Student: The surface this binder covers is mostly helical, a nonpolar patch with charged residues around its rim. It belongs to a DksA/TraR C4-type zinc finger protein from an unclassified Microbacterium.

The target sequence is: MRTDRPAGTTMSAGELAQARRLLEAELDRRQDIIRELEPRAIPTIDPVAYLTAAATRRVMDQIDAALDRIAEGTYGRCVRCGAAIVAGRLEVIPHAETCIECQNDVEAA

The starting minibinder, 88 residues long, is: SENELELLVRAIKDSGMSKKFIKIMIKELKNVKNPSDYKKAFEKLAEKSKKRYPEFSEFFEFLSKMSDDEAKRYAEILLRALEIVLKR

Modelled complex:
């Protein structure tokens, strides 16, 4: 048996199940935040609430994309370079899309 | 207010803003000498964040159109939030 699929073999089924649970919990928490902020998120009246709601929705989109990557079998790979995202980064930011190097490159540009 | 501070800290963290860009924002806000110049600082920050942090770019555009007193108030709260996130 060959086990040399480097891109698709970085996480166990147990690790993926835990990542899914964390992502779903984080999505639920952010849905609650949006529900709280949305009525006051009018930029000329409460620009801080507006900003925070927008940033929260962006993370919710990243969470949804990460859940899709779990379903597709590509979770844990940087979407820019294909390298494995270190486990410590995913433990802190389970919705992370990029490795630390690509994240830094995007912000430097 | 403390609610605005908490929300700004959350927004900065959720944006994934780099420590480098946080330091750029702190520098721009600390270099303002006159209250009327906070709006110009927000115009600069809106342009600098447009590509990577469009939510913040839009936020800065709104702040740049406020009164001098309100722009100063938001700059002070934002500076506190940036320093909190940078130290973590």
């Amino acid at each position: 048996m060959r086990t040399d699929r480097p891109a698709g073999t970085t996480m166990s089924a147990g690790e993926l199940a835990q990542a899914r649970r964390l992502l779903e919990a984080e999505l639920d928490r952010r849905q609650d935040i949006i529900r709280e902020l949305e009525p006051r998120a009018i930029p000329t009246i409460d620009p801080v609430a507006y900003l925070t709601a927008a940033a929260t929705r962006r993370v919710m989109d990243q969470i949804d994309a990460a859940l899709d990557r779990i379903a597709e079998g590509t979770y844990g790979r940087c979407v820019r370079c294909g390298a494995a995202i270190v486990a410590g980064r995913l433990e802190v930011i389970p919705h992370a899309e990029t490795c630390i190097e690509c994240q830094n490159d995007v912000e430097a540009a | 207010s403390e609610n605005e501070l908490e929300l700004l800290v959350r927004a900065i963290k959720d944006s994934g803003m780099s420590k480098k860009f946080i330091k750029i924002m702190i520098k721009e806000l600390k270099n303002v000498k006159n209250p009327s110049d906070y709006k110009k600082a927000f115009e600069k920050l809106a342009e600098k964040s447009k590509k990577r942090y469009p939510e913040f770019s839009e936020f800065f555009e709104f702040l740049s159109k406020m009164s001098d007193d309100e722009a100063k108030r938001y700059a002070e709260i934002l500076l506190r939030a940036l320093e909190i996130v940078l130290k973590r």

How should I read the comparisons?

Tutor: All the structures and binding effects here are computed, and none is measured. Each mutant is compared with the baseline, meaning the best design so far, on which it is built.

Student: What does V9I do, in the binder's first helix?

Tutor: Val9 has no lasting contact with the target, and the mutant ranks about the same. Ile9 makes none either, so the extra carbon probably has nothing to act on at the interface. The baseline keeps valine.

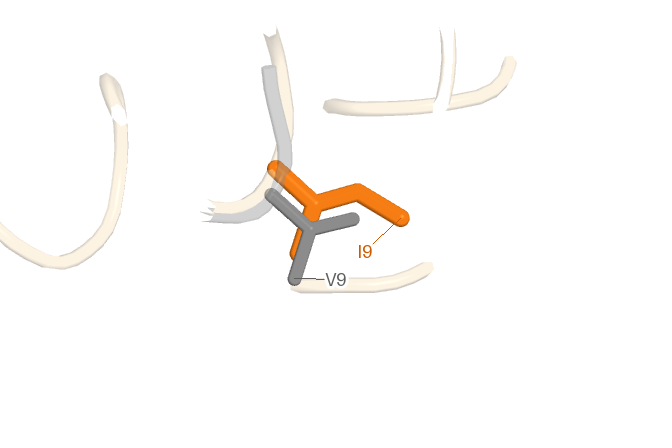
V9I, with the old side chain gray and the new one orange; target residues, blue in close-ups, are too distant to be drawn here. Only one of the repeated predictions is pictured each time, with dashes for its possible hydrogen bonds; some don't hold up in repeat predictions, and the text doesn't count them.

Student: How about R52L together with E55A?

Tutor: Arg52, in a binder loop, rests against target Glu107, and Glu55, in helix 4, against target Ala54. The pair is predicted to impair binding and is dropped. Leu52 has no stable partner, the new alanine only grazes target Leu51 and Ala54, and binder Glu58 stops packing against target Tyr50. Lost contact is the likely cause, though either mutation could be responsible.

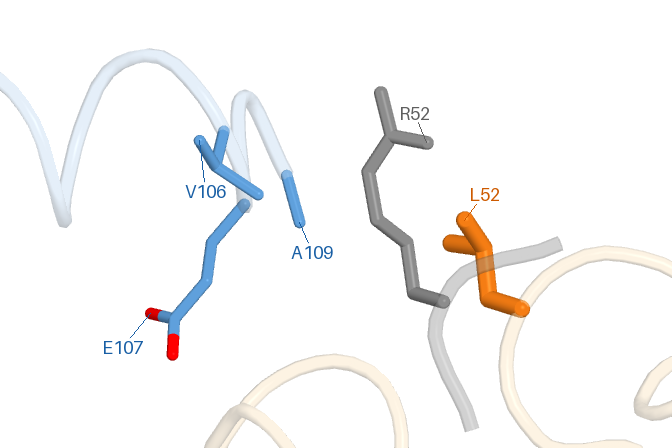
R52L, shown with target Val106, Glu107 and Ala109.

Student: And E55L on its own?

Tutor: This again replaces the glutamate lying against target Ala54. The ranking is essentially unchanged, so the baseline stays. Leu55 touches both Ala54 and Ala55 of the target, while binder Asp14 loses its contact with that second alanine. The gain and loss may cancel.

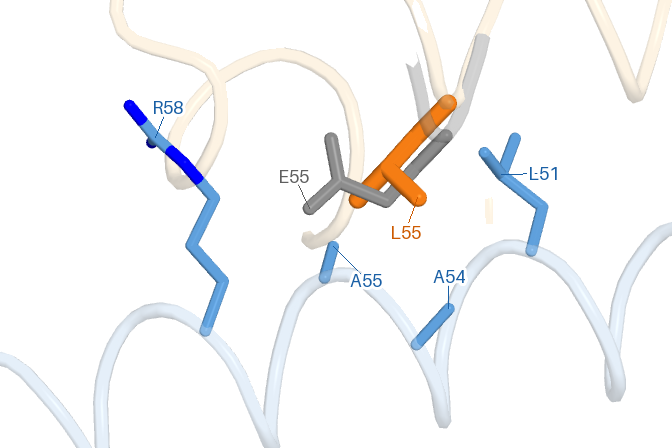
E55L beside target Leu51, Ala54, Ala55 and Arg58.

Student: What happens with E4I and S18R?

Tutor: Glu4, in binder helix 1, touches target Val48 and sits near the like charge of target Asp46. Ser18, in a loop, meets target Glu107. The mutant ranks level with the baseline and is not kept. Ile4 retains the Val48 contact, Arg18 forms a salt bridge with Glu107, and binder Lys51 hydrogen-bonds to the backbone of target Ala109. Perhaps offsetting this, binder Asn3 loses its hydrogen bond to target Arg40, and binder Leu63 leaves target Pro47.

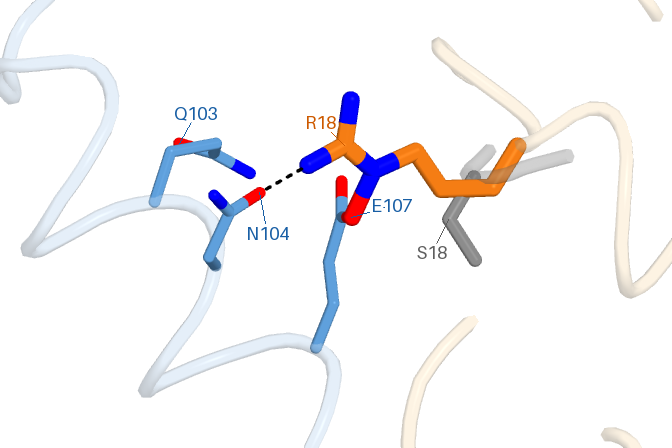
S18R with target Gln103, Asn104 and Glu107.

Student: What if E4K reverses that charge?

Tutor: It removes the same acid from beside target Val48 and Asp46, and predicted binding hardly moves. Lys4 still touches Val48 but forms no salt bridge with Asp46, which suggests the original repulsion costs little. Glu4 stays.

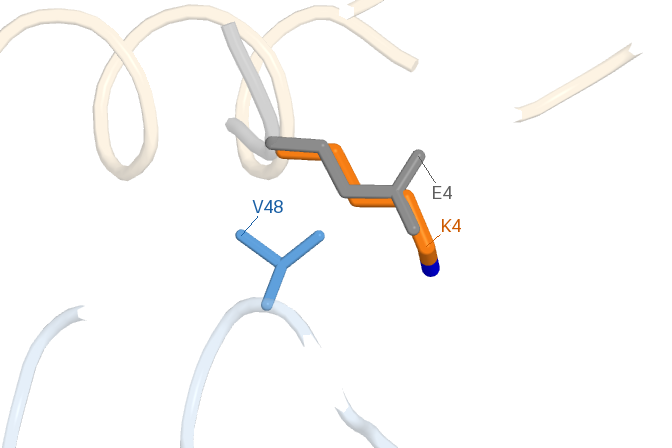
E4K next to target Val48.

Student: What about G16E, in the loop after helix 1?

Tutor: Gly16 only brushes target Glu107. This mutation is predicted to improve binding, and the mutant becomes the baseline. Glu16 makes a salt bridge with target Arg89 and lies against target Ile93 and Gln103. Binder Ala11 and Asp14 lose contact with target Thr52 and Ala55, respectively. The likely gain is reach: glutamate offers carbons for packing and a complementary charge where glycine has no side chain.

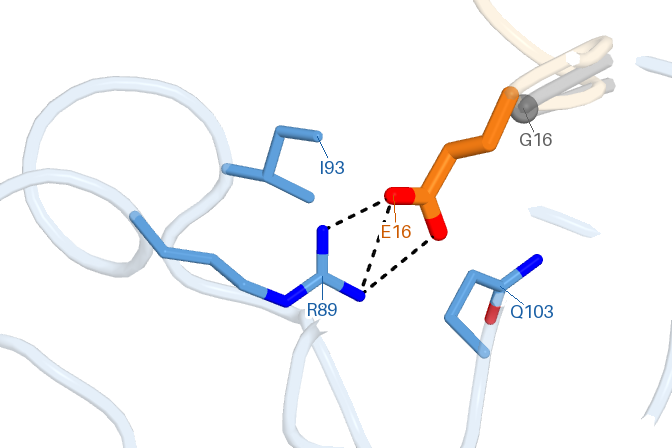
G16E with target Arg89, Ile93 and Gln103.

Student: How does A11I fare?

Tutor: Ala11, in helix 1, sits against target Leu51. The mutant ranks worse, so alanine remains. Ile11 reaches target Leu51, Thr52 and Ala55, but binder Leu7 loses its contact with target Leu37 and its backbone hydrogen bond with Thr52. Binder Asn3 also lets go of target Arg40. A bulky, branched side chain may wedge this helix away from its other partners.

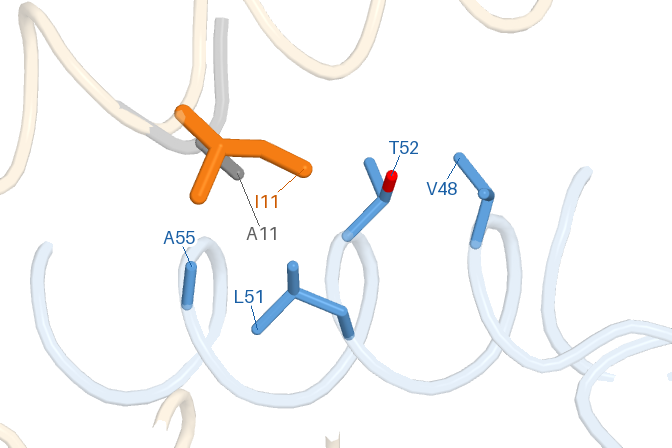
A11I among target Val48, Leu51, Thr52 and Ala55.

Student: And F56K, in helix 4?

Tutor: Phe56 also leans on target Leu51. The change is predicted to impair binding and is discarded. Lys56 still reaches Leu51, but brings a positive charge close to target Arg58. Both that repulsion and the loss of a broad nonpolar ring plausibly contribute.

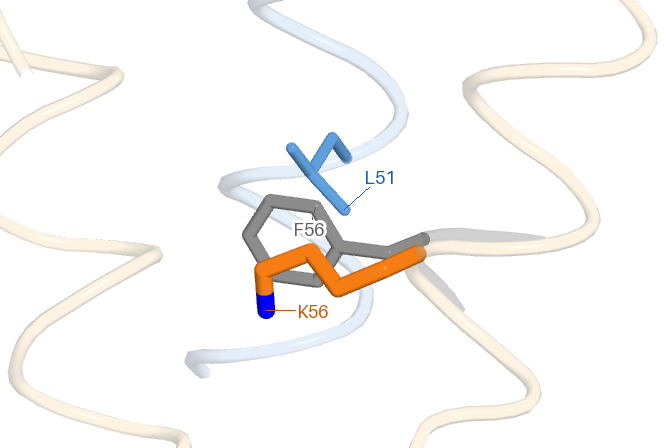
F56K beside target Leu51.

Student: What comes of combining F59Y and L63F?

Tutor: Both are in helix 4. Phe59 covers target Pro47, Val48 and Leu51, and Leu63 touches Pro47. This mutant ranks worse and is set aside. The new residues keep the same partners, so the contacts do not explain the result.

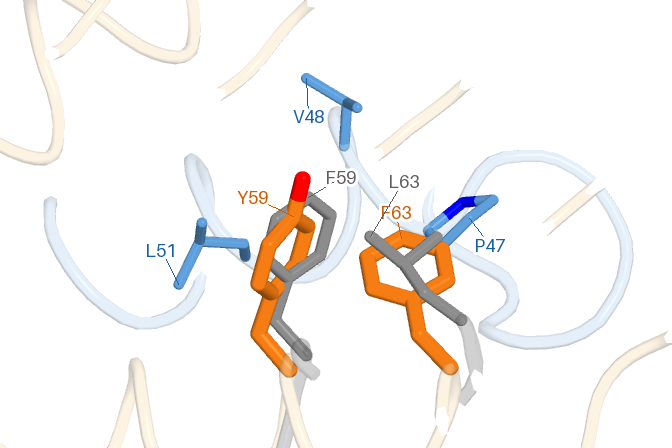
F59Y and L63F with target Pro47, Val48 and Leu51.

Student: What about E16H with F59W?

Tutor: Glu16 holds target Arg89, Ile93 and Gln103, while Phe59 spans target Pro47, Val48 and Leu51. Together the mutations are predicted to impair binding, and neither is kept. His16 retains only Ile93. Trp59 hydrogen-bonds to the Pro47 backbone but gives up Val48. Some packing appears elsewhere, including binder Leu7 against target Ala49, yet it may not repay the lost salt bridge and altered ring fit. Their effects cannot be separated here.

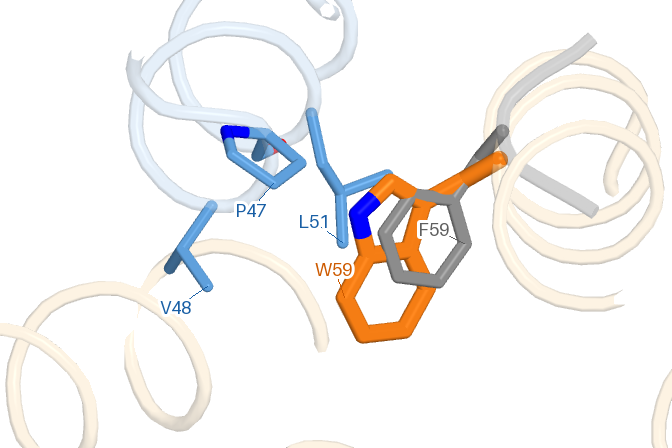
F59W with target Pro47, Val48 and Leu51.

Student: And E2M with E55L?

Tutor: Glu2, in the binder's opening loop, has no regular partner. In this baseline, Glu55 touches target Ala54 and forms a salt bridge with target Arg58. The mutant ranks better, and both mutations join G16E in the baseline. Met2 lies against target Ile33 and makes a backbone hydrogen bond with target Glu36. Leu55 covers target Ala54 and Ala55. The Arg58 bridge goes, as does the bond from binder Asn3 to target Arg40, so added nonpolar packing may outweigh those polar links. E55L alone is neutral on the starting design, which hints at a role for Met2, but that background differs.

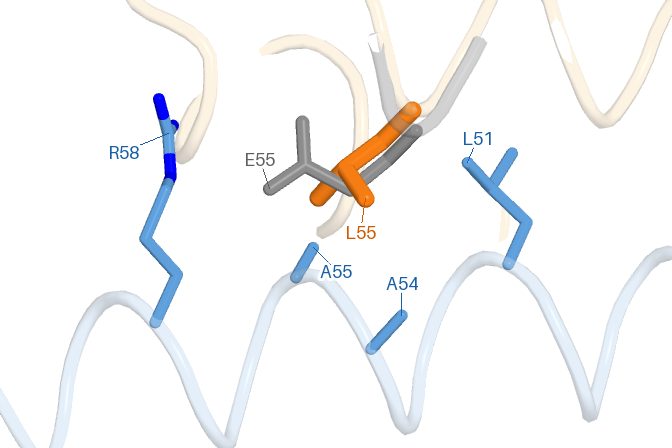
E55L with target Leu51, Ala54, Ala55 and Arg58.

Student: What do E16K and F56N do together?

Tutor: They replace the glutamate paired with target Arg89 and the ring resting on target Leu51. The mutant ranks far worse and is rejected. Lys16 merely skims target Gln62, His95 and Glu107, and Asn56 scarcely reaches Leu51. Lysine is a poor partner for arginine, and a short polar amide is a poor cover for leucine, so two separate anchors probably suffer at once.

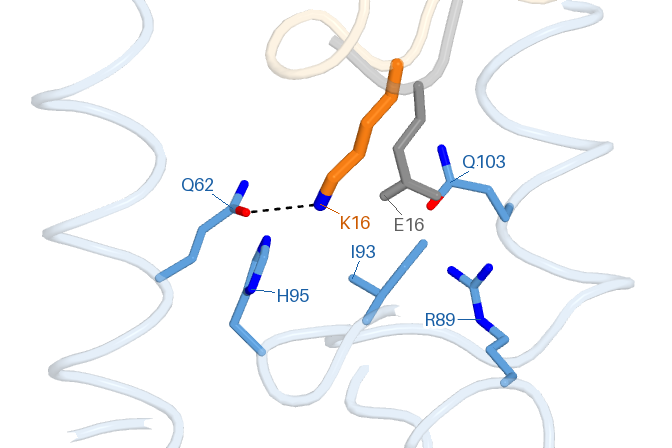
E16K with target Gln62, Arg89, Ile93, His95 and Gln103.

Student: How about D14Y and R52I?

Tutor: Asp14, in helix 1, forms a salt bridge with target Arg30 and touches target Val59. Arg52 now hydrogen-bonds to the backbone of target Gln103 and lies along target Val106 and Glu107. The pair is predicted to impair binding, so the baseline holds. Tyr14 hydrogen-bonds to Arg30 and spreads over target Ala55, Thr56 and Val59, while Ile52 keeps only Glu107. Wider packing at one site apparently cannot replace the salt bridge, the arginine's contacts, or both.

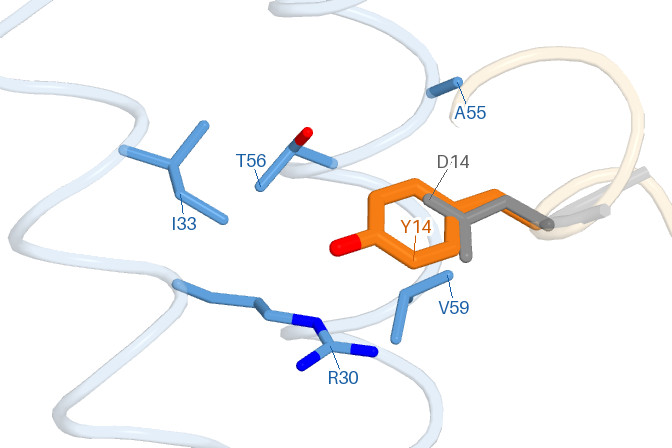
D14Y with target Arg30, Ile33, Ala55, Thr56 and Val59.

Student: What does F21D do, in helix 2?

Tutor: Phe21 makes only glancing contact with target Glu107. The mutant ranks about the same and is not adopted. Asp21 has no persistent contact, so this position seems peripheral to the interface.

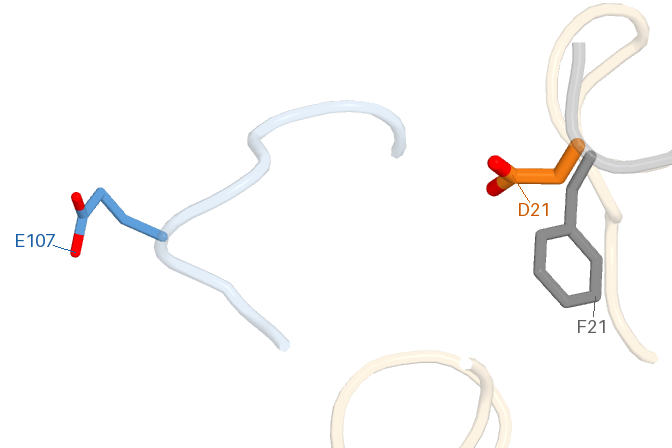
F21D near target Glu107.

Student: And F56P?

Tutor: This takes the binder's ring off target Leu51, and the mutant ranks worse, leaving Phe56 in place. Pro56 hardly meets Leu51, and binder Glu4, Arg10 and Leu55 lose their packing against target Val48, Thr52 and Ala55, respectively. Proline may disturb helix 4, but the missing ring is what this shares with the lysine and asparagine mutants.

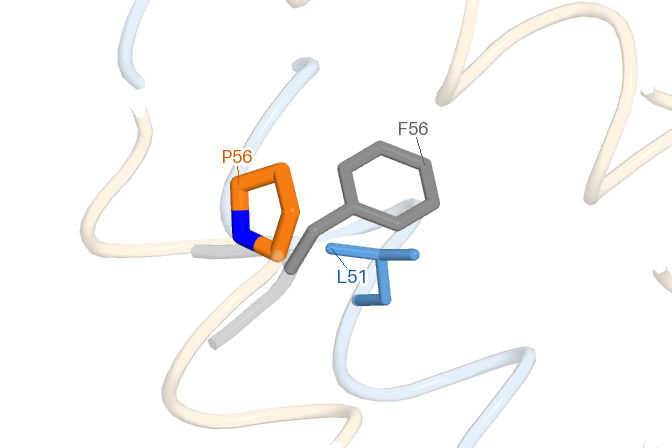
F56P beside target Leu51.

Student: What happens with S18D plus Y74V?

Tutor: Ser18 now just brushes target Glu107, and Tyr74, in helix 5, rests on target Pro47 and Val48. Predicted binding is much the same, and the baseline is retained. Asp18 finds no stable partner, and Val74 only grazes Val48. The tyrosine may be dispensable because other binder residues, including Phe59, cover that patch.

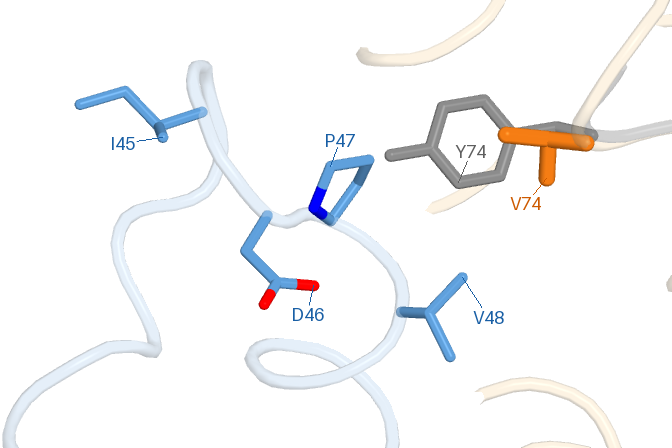
Y74V with target Ile45, Asp46, Pro47 and Val48.

Student: How does D14S with F62W compare?

Tutor: Asp14 pairs with target Arg30 and touches target Val59, while Phe62, in helix 4, contacts target Pro43 and Tyr50. The combination is predicted to impair binding and is dropped. Ser14 touches only target Ala55, and Trp62 keeps Pro43 but trades Tyr50 for target Thr44. Both mutants lacking the Arg30 salt bridge rank worse, which suggests it matters, though each carries a second mutation.

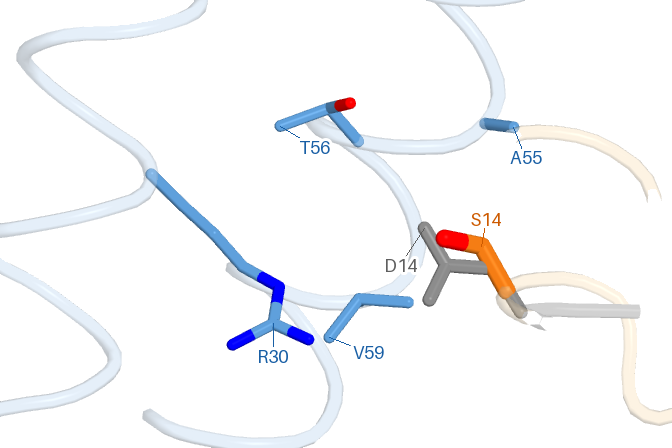
D14S with target Arg30, Ala55, Thr56 and Val59.

Student: What about L8K and E16G?

Tutor: Leu8, in helix 1, sits against target Val48, and Glu16 engages target Arg89, Ile93 and Gln103. This mutant ranks far worse and is discarded. It cannot be placed reliably on the target, so there are no new contacts to describe. Returning to glycine presumably forfeits the earlier gain. Since the starting design has a modelled interface with Gly16, a charge beside nonpolar Val48 may do further harm.

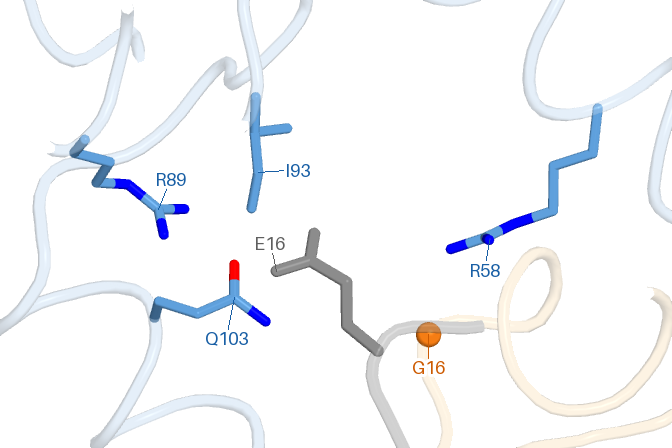
E16G with target Arg58, Arg89, Ile93 and Gln103.

Student: And M66L?

Tutor: Met66, in the loop after helix 4, touches target Pro47. The ranking shows no real change, so methionine stays. Leu66 makes just a faint contact with target Thr44, suggesting that this position adds little to the cover over Pro47.

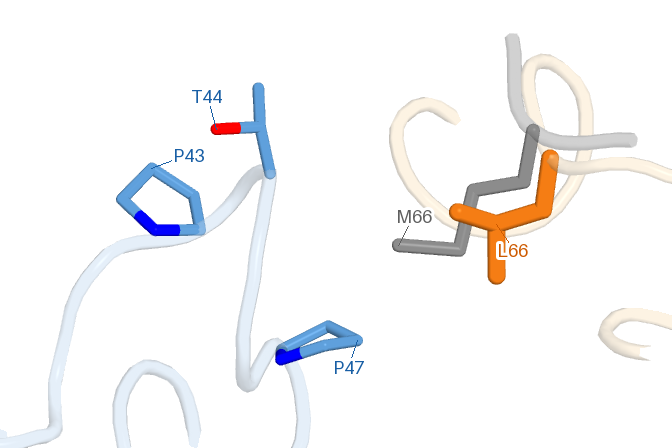
M66L with target Pro43, Thr44 and Pro47.

Student: Which design comes out best overall?

Tutor: The one carrying E2M, G16E and E55L. It ranks better than the start, and its interface is predicted with confidence.

Its sequence is: SMNELELLVRAIKDSEMSKKFIKIMIKELKNVKNPSDYKKAFEKLAEKSKKRYPLFSEFFEFLSKMSDDEAKRYAEILLRALEIVLKR

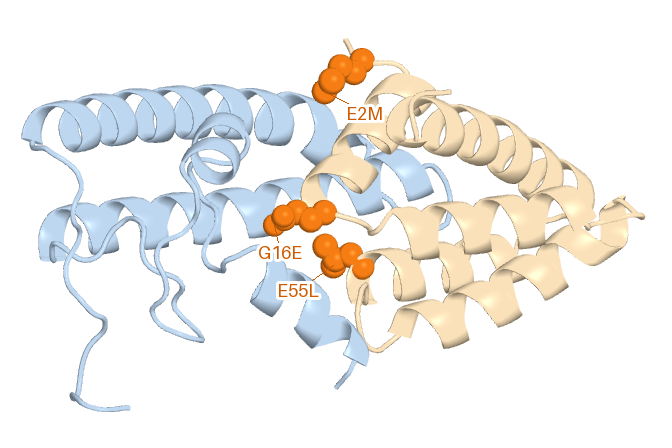
The final complex, with the target pale blue, the binder pale orange, and the side chains changed by E2M, G16E and E55L as orange spheres.

Student: So what does this target want from a binder?

Tutor: The predictions favor a closely fitted nonpolar face over target Pro47, Val48, Leu51 and Thr52, supplied by binder Leu7, Leu8, Ala11, Phe56 and Phe59. Single mutations support a small side chain at binder position 11 and a large nonpolar ring at 56. Met2 and Leu55, as a pair, extend the packing to target Ile33, Ala54 and Ala55.

Around that face, they favor acids opposite the target's arginines, most clearly binder Glu16 against target Arg89. Binder Asp14 against target Arg30, and binder Arg52 along target Gln103, Val106 and Glu107, also look worth keeping, though that evidence comes from double mutants. Binder positions 4, 9, 18, 21, 66 and 74 tolerate the substitutions tried.

The predictions argue against lysine or proline at binder position 56 and isoleucine at 11, and less directly against positive charge at 8 or 16 and larger rings at 59, 62 or 63. A side chain that touches more of the target can still lower predicted binding, so weigh each new contact against those its neighbors lose.